Notes on a minibinder for an ArpU family transcriptional regulator

The starting design was a helical minibinder of 73 residues, set against an ArpU family transcriptional regulator, or possibly one domain of it. All structures were modelled, and every effect on binding was predicted from those models, not measured.

Target: MERIEFVENVNLGVGIDQRATARKVRIFLKYTFSDYLIKAGYHRTDLTSPQLDVVGISAHSGSNSAESKMMRIFDMQNRCKAVYHAISCCKDSSKQPFRTILKSLYIDELEDWQVADKIGYSDSRYDDLKRYALCQFADAIDTWKTLYEVNIPDLKVPEK

Starting design: SYQDLVKDASPEKQKEFKEVMDLLMNTKLDSDKLYALIDELEKNIGDPKKGDEILDEIFAEAAKLRAEIEAAQ

Predicted complex (target, then binder):
């Protein structure tokens, strides 16, 4: 788990429509992720808890109405963890503040102008950086949804 | 969340909106217009009449997307 921040750069440019991908990821992070959070019983800020990484494996077996509801909750909690880890493994430097952009927008729920001001970039440059951050998330989530064994849709949109 | 966007709509429209969101997340086809309509729906959350009109536009666009998917198969 300590190697999360060292995720290798992935080539997102081959056959991927970056603008369409960024649009799909934005809708996912704004609305679908919110739906996961509600069903998981989380607030977005709960995902910053140090105890989050030790919860997510159910020891329950058997099938009944109460256990089925708990399994759905745990599945949603694991989806939220996968999303948070995918955000957290994005690049975060002064020139490429992708993790800061994504956490500010989708964990702290700041508006675009607040985030652009926070990172010290013009609106035009911020729009570019936001698009790049959303595309990096689209690739990173493939790893984390596999590690958490959850069904998060493929967010990469192919070029026409 | 989805529920906040459509909380004032009929249960039938709420279910249909969920199906549209599932369609959007599971298709490889781009639908720039659907994404824009969903943003417009959010901007009009406080106006149930406008929200209902935008939902009808969303459902019409989703039907076009479904037809496009069928034609591509």
């Amino acid at each position: 788990m300590e190697r999360i921040e060292f995720v290798e750069n992935v080539n997102l440019g081959v056959g991927i429509d970056q603008r369409a991908t960024a649009r799909k990821v934005r809708i996912f992070l704004k609305y679908t992720f919110s739906d996961y959070l509600i069903k998981a019983g989380y607030h977005r800020t709960d995902l910053t808890s140090p105890q989050l990484d030790v919860v997510g494996i159910s020891a329950h077996s058997g099938s009944n109405s109460a256990e089925s509801k708990m399994m759905r909750i745990f599945d949603m909690q694991n989806r939220c963890k996968a999303v948070y880890h995918a955000i957290s493994c994005c690049k975060d430097s002064s020139k490429q503040p992708f993790r800061t952009i994504l956490k500010s927008l989708y964990i702290d729920e700041l508006e675009d102008w607040q985030v652009a001001d926070k990172i010290g970039y013009s609106d035009s440059r911020y729009d570019d950086l936001k698009r790049y951050a959303l595309c990096q998330f689209a690739d990173a989530i493939d790893t984390w949804k596999t590690l958490y064994e959850v069904n998060i849709p493929d967010l990469k949109v192919p070029e026409k | 969340s989805y529920q906040d966007l459509v909380k004032d709509a009929s249960p039938e429209k709420q279910k249909e909106f969920k199906e549209v969101m599932d369609l959007l997340m599971n298709t490889k086809l781009d639908s720039d217009k659907l994404y824009a309509l969903i943003d417009e729906l959010e901007k009009n959350i406080g106006d149930p009449k406008k929200g209902d009109e935008i939902l009808d536009e969303i459902f019409a666009e989703a039907a076009k997307l479904r037809a496009e998917i069928e034609a591509a198969q």

The binder lay along a helical stretch of the target from A20 to D35. From binder helix 1, Y2 and L5 rested against target Y31. From helix 2, M25 sat among target K24, I27, F28 and P153. Helix 3 laid Y35 and I38 against the target and offered D32, D39 and E42 to target R23, R26 and K30, respectively. Each step was made on the best design so far, the incumbent.

Step 1 was M to Q at position 25. Judged against the incumbent, the variant's predicted hold on the target was looser. Glutamine gained hydrogen bonds to target T32 and the K24 backbone and still met F28, but lost methionine's packing against K24, I27 and P153. A polar amide was probably a poor trade in this largely nonpolar spot.

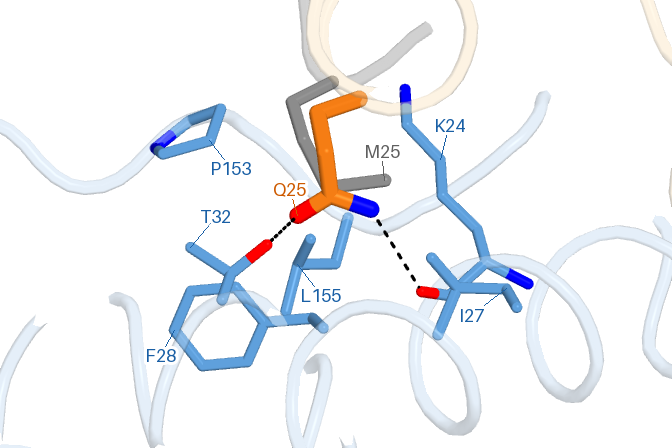
M to Q at binder position 25, with the old side chain gray, the new one orange and target residues, including K24, I27, F28 and T32, blue. Each close-up shows one of several predicted models, with close polar atoms joined by dashes; the discussion ignores those that don't recur across predictions.

Step 2 combined N to W at position 26 with D to L at position 30: a far worse binder by prediction. N26, on helix 2, had only brushed target P153, while D30, in the following loop, had touched A20 and formed a salt bridge with R23. The variant could not be placed reliably, and the added bulk could not be separated from the lost charge.

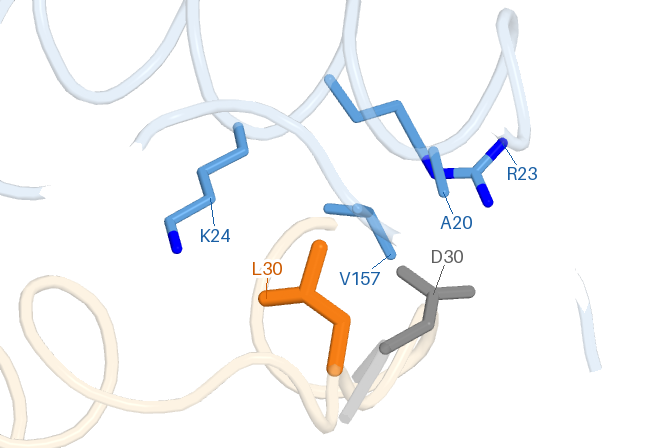
D to L at position 30, laid onto the earlier pose, with target A20, R23, K24 and V157.

Step 3 paired K to Y at position 28 with E to I at position 42. Against the incumbent, the pair conferred greatly diminished predicted binding. Loop residue K28 had paired with target D154 and touched P158. E42 had paired with target K30 and both hydrogen-bonded to and leaned on Y31. Neither replacement could form a salt bridge, but with no dependable pose the blame could not be divided.

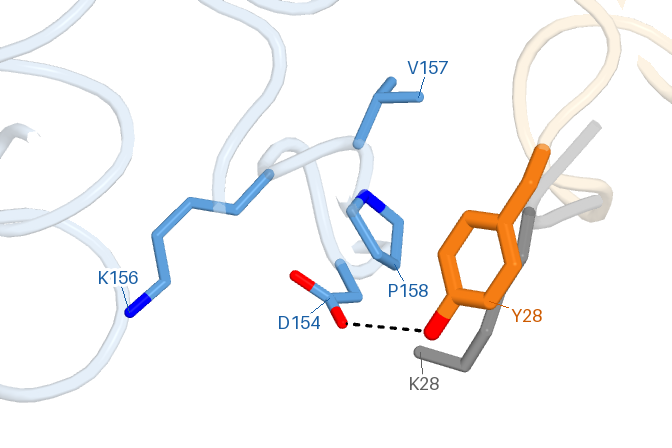
K to Y at position 28, with target D154, K156, V157 and P158.

Step 4 was E to L at position 42 alone. The modelled hold was far looser than the incumbent's, and the pose was uncertain. Leucine could neither pair with target K30 nor hydrogen-bond to Y31, which suggested that those polar contacts mattered.

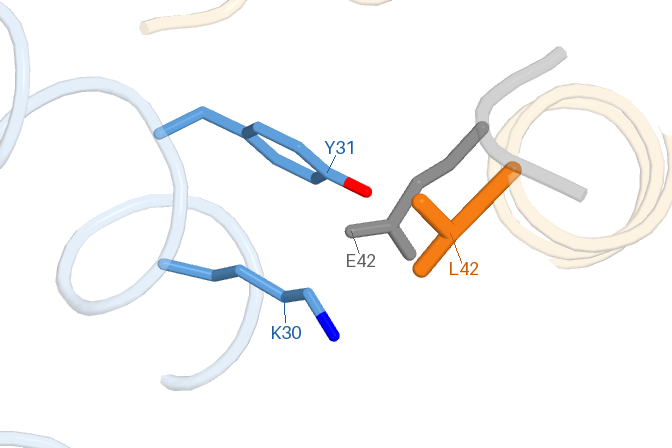
E to L at position 42, with target K30 and Y31.

Step 5 was E to K at position 42: a much worse predicted binder. No convincing pose emerged. The edit put a positive charge where glutamate had met target K30, plausibly turning attraction into repulsion.

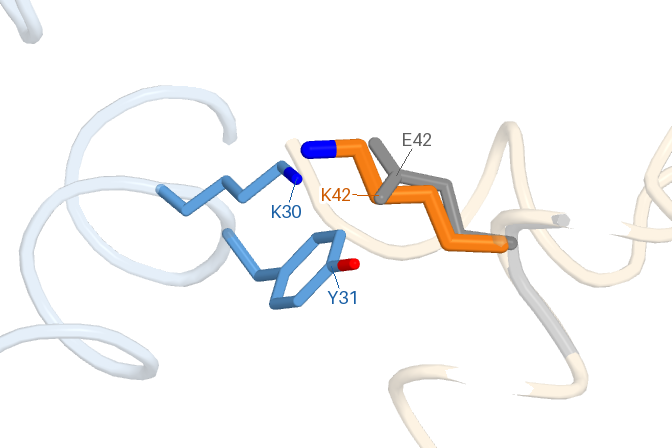
E to K at position 42, laid onto the earlier pose, with target K30 and Y31.

Step 6, Y to E at position 35, conferred sharply diminished binding in the prediction. The tyrosine had lain across target R23, K24 and I27, and the variant found no settled placement. An acid might seem suited to these basic neighbours, but the ring had probably been valuable for covering their carbon chains and the isoleucine.

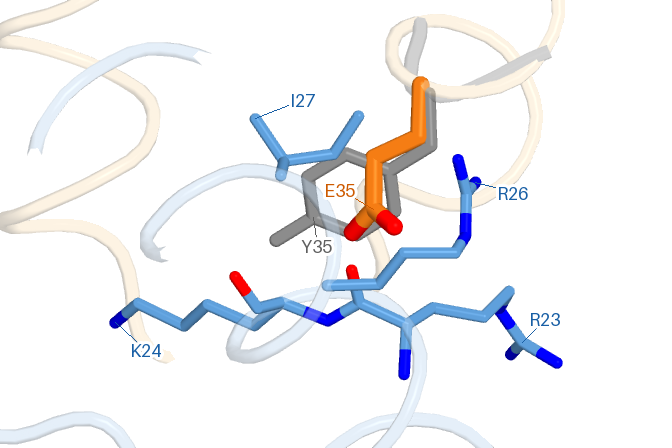
Y to E at position 35, laid onto the earlier pose, with target R23, K24, R26 and I27.

Step 7 was E to W at position 42. Compared with the incumbent, the variant's expected hold was far looser. Tryptophan offered a broad surface but no negative charge for target K30, and it may have been hard to fit beside Y31. The pose was too uncertain to tell.

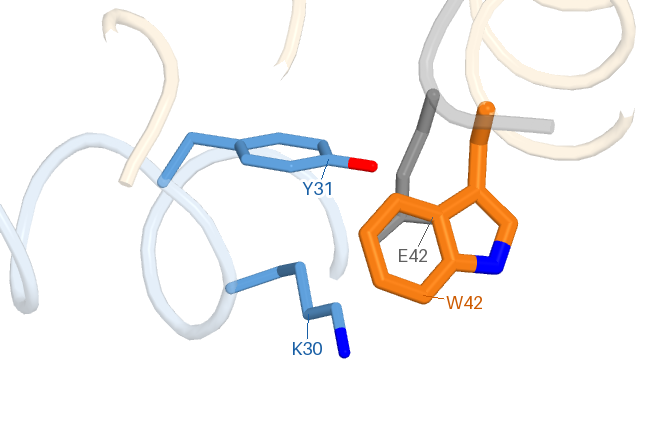
E to W at position 42, with target K30 and Y31.

Step 8 was D to R at position 32: essentially no change in predicted binding. The salt bridge to target R23 disappeared and the binder shifted. Arginine reached target V157 and K160, despite the latter's like charge, and hydrogen-bonded to the P158 backbone. Binder M25 lost target K24 and I27 but gained T32, while binder I38 met I27 and E42 paired with R26. Gains and losses apparently balanced, and the incumbent stayed.

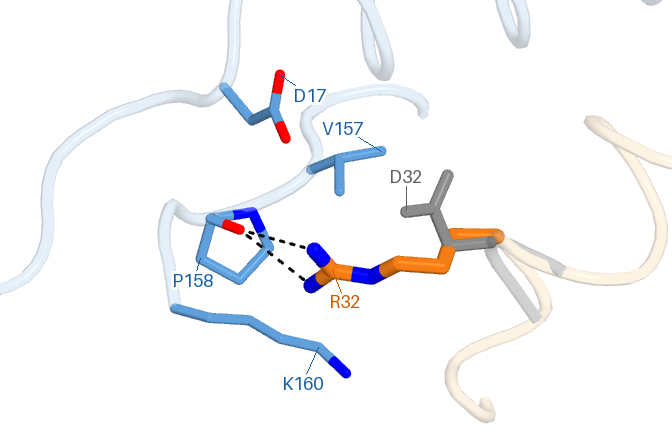
D to R at position 32, with the old binder laid onto the new pose and target D17, V157, P158 and K160.

Step 9, I to K at position 38, conferred much weaker predicted binding than the incumbent's. The isoleucine had nestled against target Y31, and the variant had no trustworthy pose. Lysine likely spoiled that nonpolar contact while bringing positive charge near target R26.

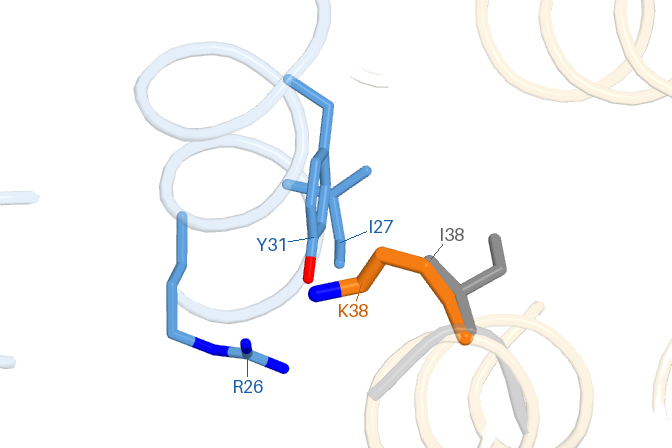
I to K at position 38, laid onto the earlier pose, with target R26, I27 and Y31.

Step 10 was E to F at position 42. The computed hold was looser than the incumbent's. Phenylalanine lay against target K30 and Y31, and binder M21 also came against Y31, but the salt bridge and hydrogen bond were gone. Packing seemed to repay only part of the loss, and since tryptophan had fared worse, an aromatic ring alone was no guarantee.

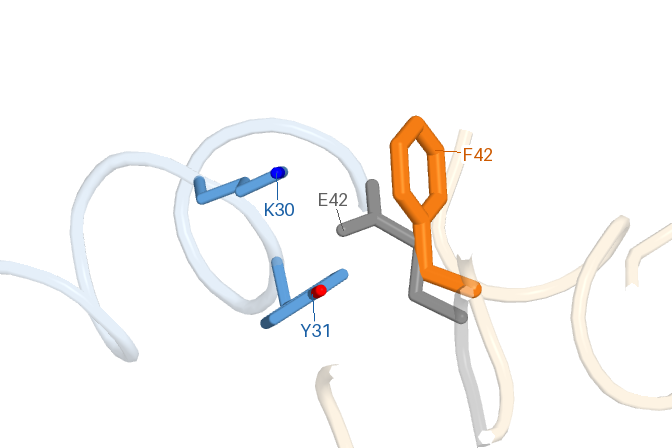
E to F at position 42, with target K30 and Y31.

Step 11 was S to N at position 31: a better predicted binder. Neither residue at this loop position touched the target consistently, so the contacts did not explain the gain. The edit was carried forward in the new incumbent.

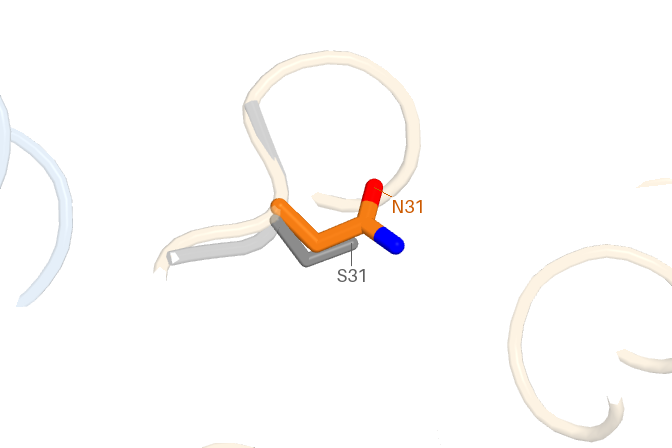
S to N at position 31, with no target residue close enough to draw.

Step 12 combined L to Q at position 5 with L to A at position 24. Together they conferred greatly diminished predicted binding, and the placement became unreliable. L5 had rested on target Y31, whereas L24, on helix 2, had only grazed target K24. Lost packing at the interface or within the binder could have been responsible, and neither edit was tried alone.

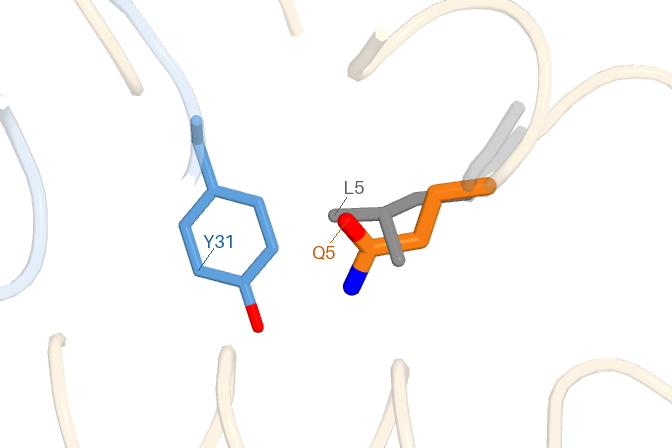
L to Q at position 5, laid onto the earlier pose, with target Y31.

Step 13 was E to R at position 42. Judged against the incumbent, its predicted hold was far looser, with no credible pose. Like lysine, arginine replaced the acidic partner of target K30 with a like charge, strengthening the case for an acid here.

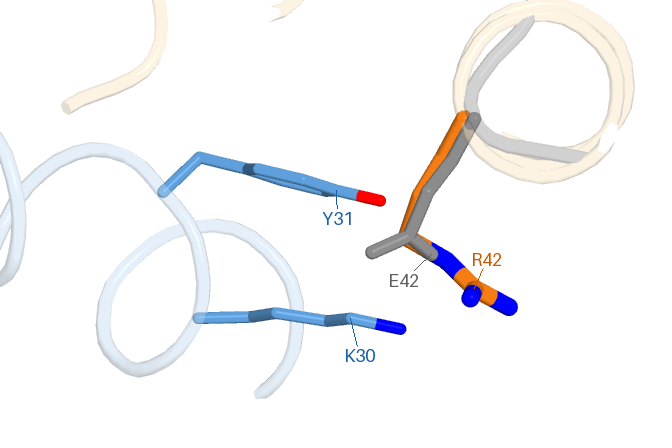
E to R at position 42, laid onto the earlier pose, with target K30 and Y31.

Step 14 was Y to D at position 35: a far worse binder in the model. The short aspartate only skimmed target R23, R26 and I27, and a new contact between binder M25 and target T32 did not compensate. As with glutamate, negative charge appeared to be no substitute for the ring's coverage.

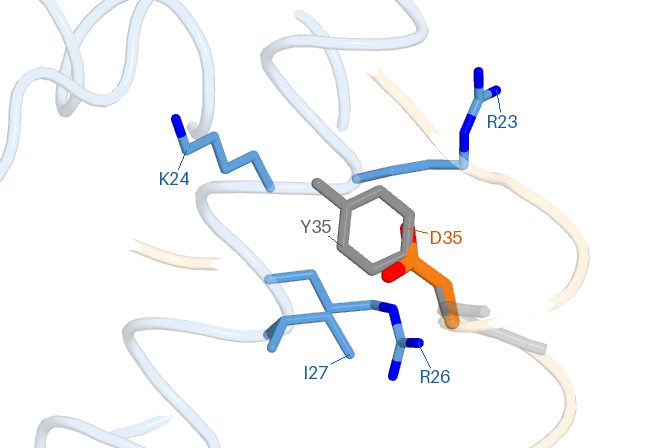
Y to D at position 35, with target R23, K24, R26 and I27.

Step 15, K to E at position 18, conferred improved predicted binding over the incumbent. This helix 2 lysine had lightly touched target K39, and the glutamate made no lasting contact. Removing a positive charge near K39 may have helped, though the contacts gave little evidence. The variant became the incumbent.

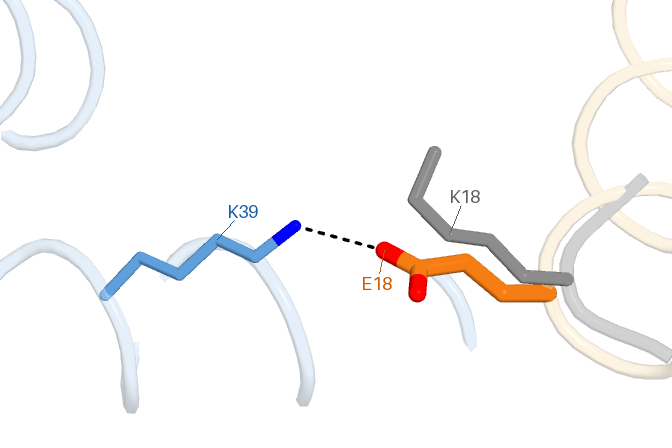
K to E at position 18, with target K39.

Step 16 was Q to L at position 3. The predicted hold was neither appreciably firmer nor looser. The glutamine, on helix 1, had hydrogen-bonded to target D35, while leucine made no regular contact. That bond seemed dispensable, and the edit was not kept.

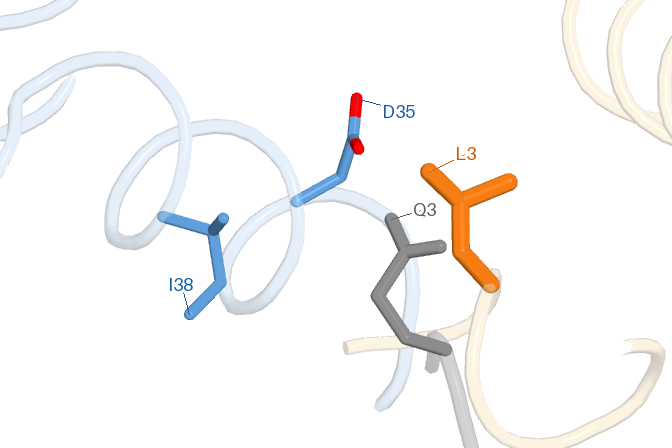
Q to L at position 3, with target D35 and I38.

Step 17 was D to R at position 39: a much worse predicted binder. The aspartate had formed a salt bridge with target R26, and the variant could not be positioned with confidence. Setting arginine against arginine was the likely cause. Unlike the same reversal at position 32, it yielded no clear alternative arrangement.

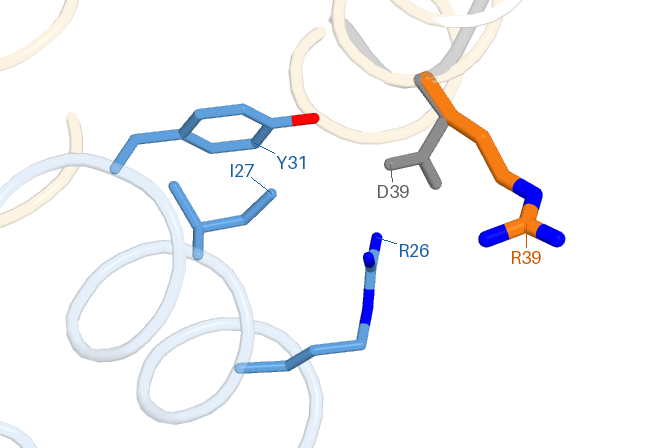
D to R at position 39, laid onto the earlier pose, with target R26, I27 and Y31.

Step 18 paired M to V at position 21 with D to F at position 30. Against the incumbent, the pair conferred improved predicted binding. Valine, on helix 2, kept methionine's faint contact with target I27, Y31 and T32. Phenylalanine gave up the salt bridge to target R23 but lay against A20, R23 and V157, while binder D39 gained a bridge to R23. Broader packing with R23 still paired was a plausible explanation, but neither edit was isolated. This result also suggested that losing D30 did not by itself explain step 2. Both edits were carried forward.

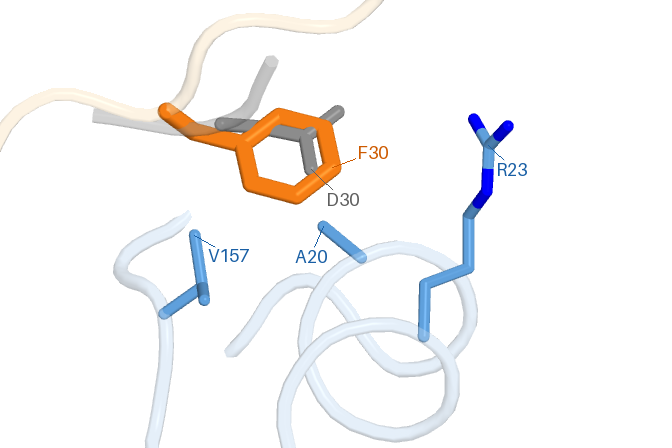
D to F at position 30, with target A20, R23 and V157.

Step 19 was M to L at position 25. The modelled hold was looser than the incumbent's. Leucine kept the backbone hydrogen bond to target K24 and the packing against K24, F28 and P153, but exchanged I27 for T32. Glutamine had also lost I27, so methionine's flexible, unbranched chain probably fitted this spot better than either.

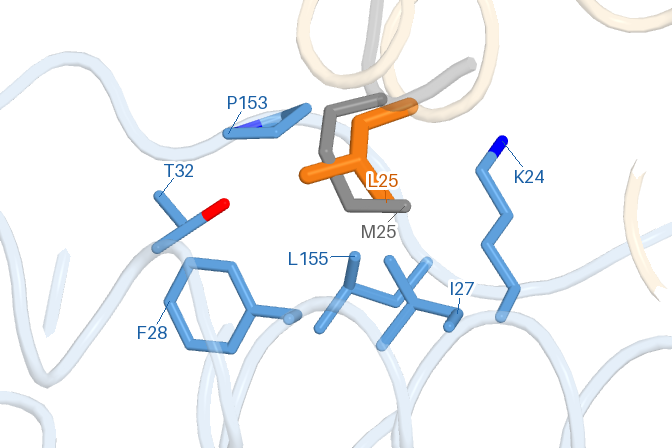
M to L at position 25, with target K24, I27, F28, T32, P153 and L155.

The best design overall came from step 18. It carried K to E at position 18, M to V at position 21, D to F at position 30 and S to N at position 31. It was predicted to bind far better than the start, with a confidently modelled interface, although binder E18 now lay near the like-charged target D35.

Final design: SYQDLVKDASPEKQKEFEEVVDLLMNTKLFNDKLYALIDELEKNIGDPKKGDEILDEIFAEAAKLRAEIEAAQ

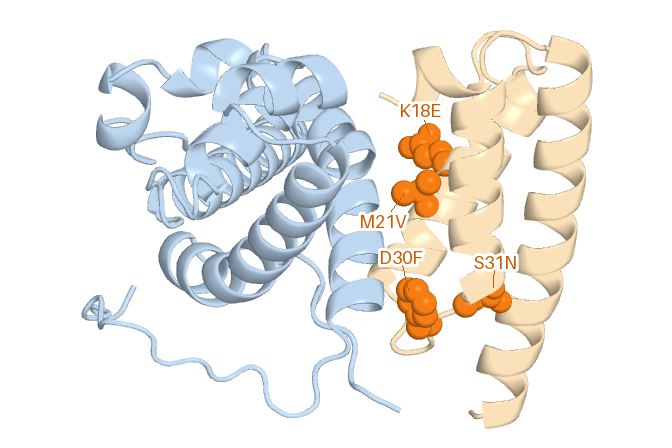
The final complex, with the target pale blue, the binder pale orange and side chains that differ from the start as orange spheres.

For this target, the predictions favored acids facing its basic residues and well-fitted nonpolar side chains between them. Binder E42, which finally engaged target R26, K30 and Y31, outperformed every replacement tried, and D39 paired with R23 and R26. They favored tyrosine at position 35 over target R23, K24 and I27, methionine at position 25 against I27, F28 and P153, and isoleucine over lysine at position 38. Binder Y2 and L5 stayed against target Y31, though neither was tested alone. F30 with V21 was favored as a pair, and N31 and E18 helped for reasons the contacts left unclear, while positions 3 and 32 each tolerated a change. The edits to avoid, by these predictions, were positive charge at binder positions 38, 39 or 42, any loss of the acid at 42, an acid in place of the ring at 35, and glutamine or leucine at 25.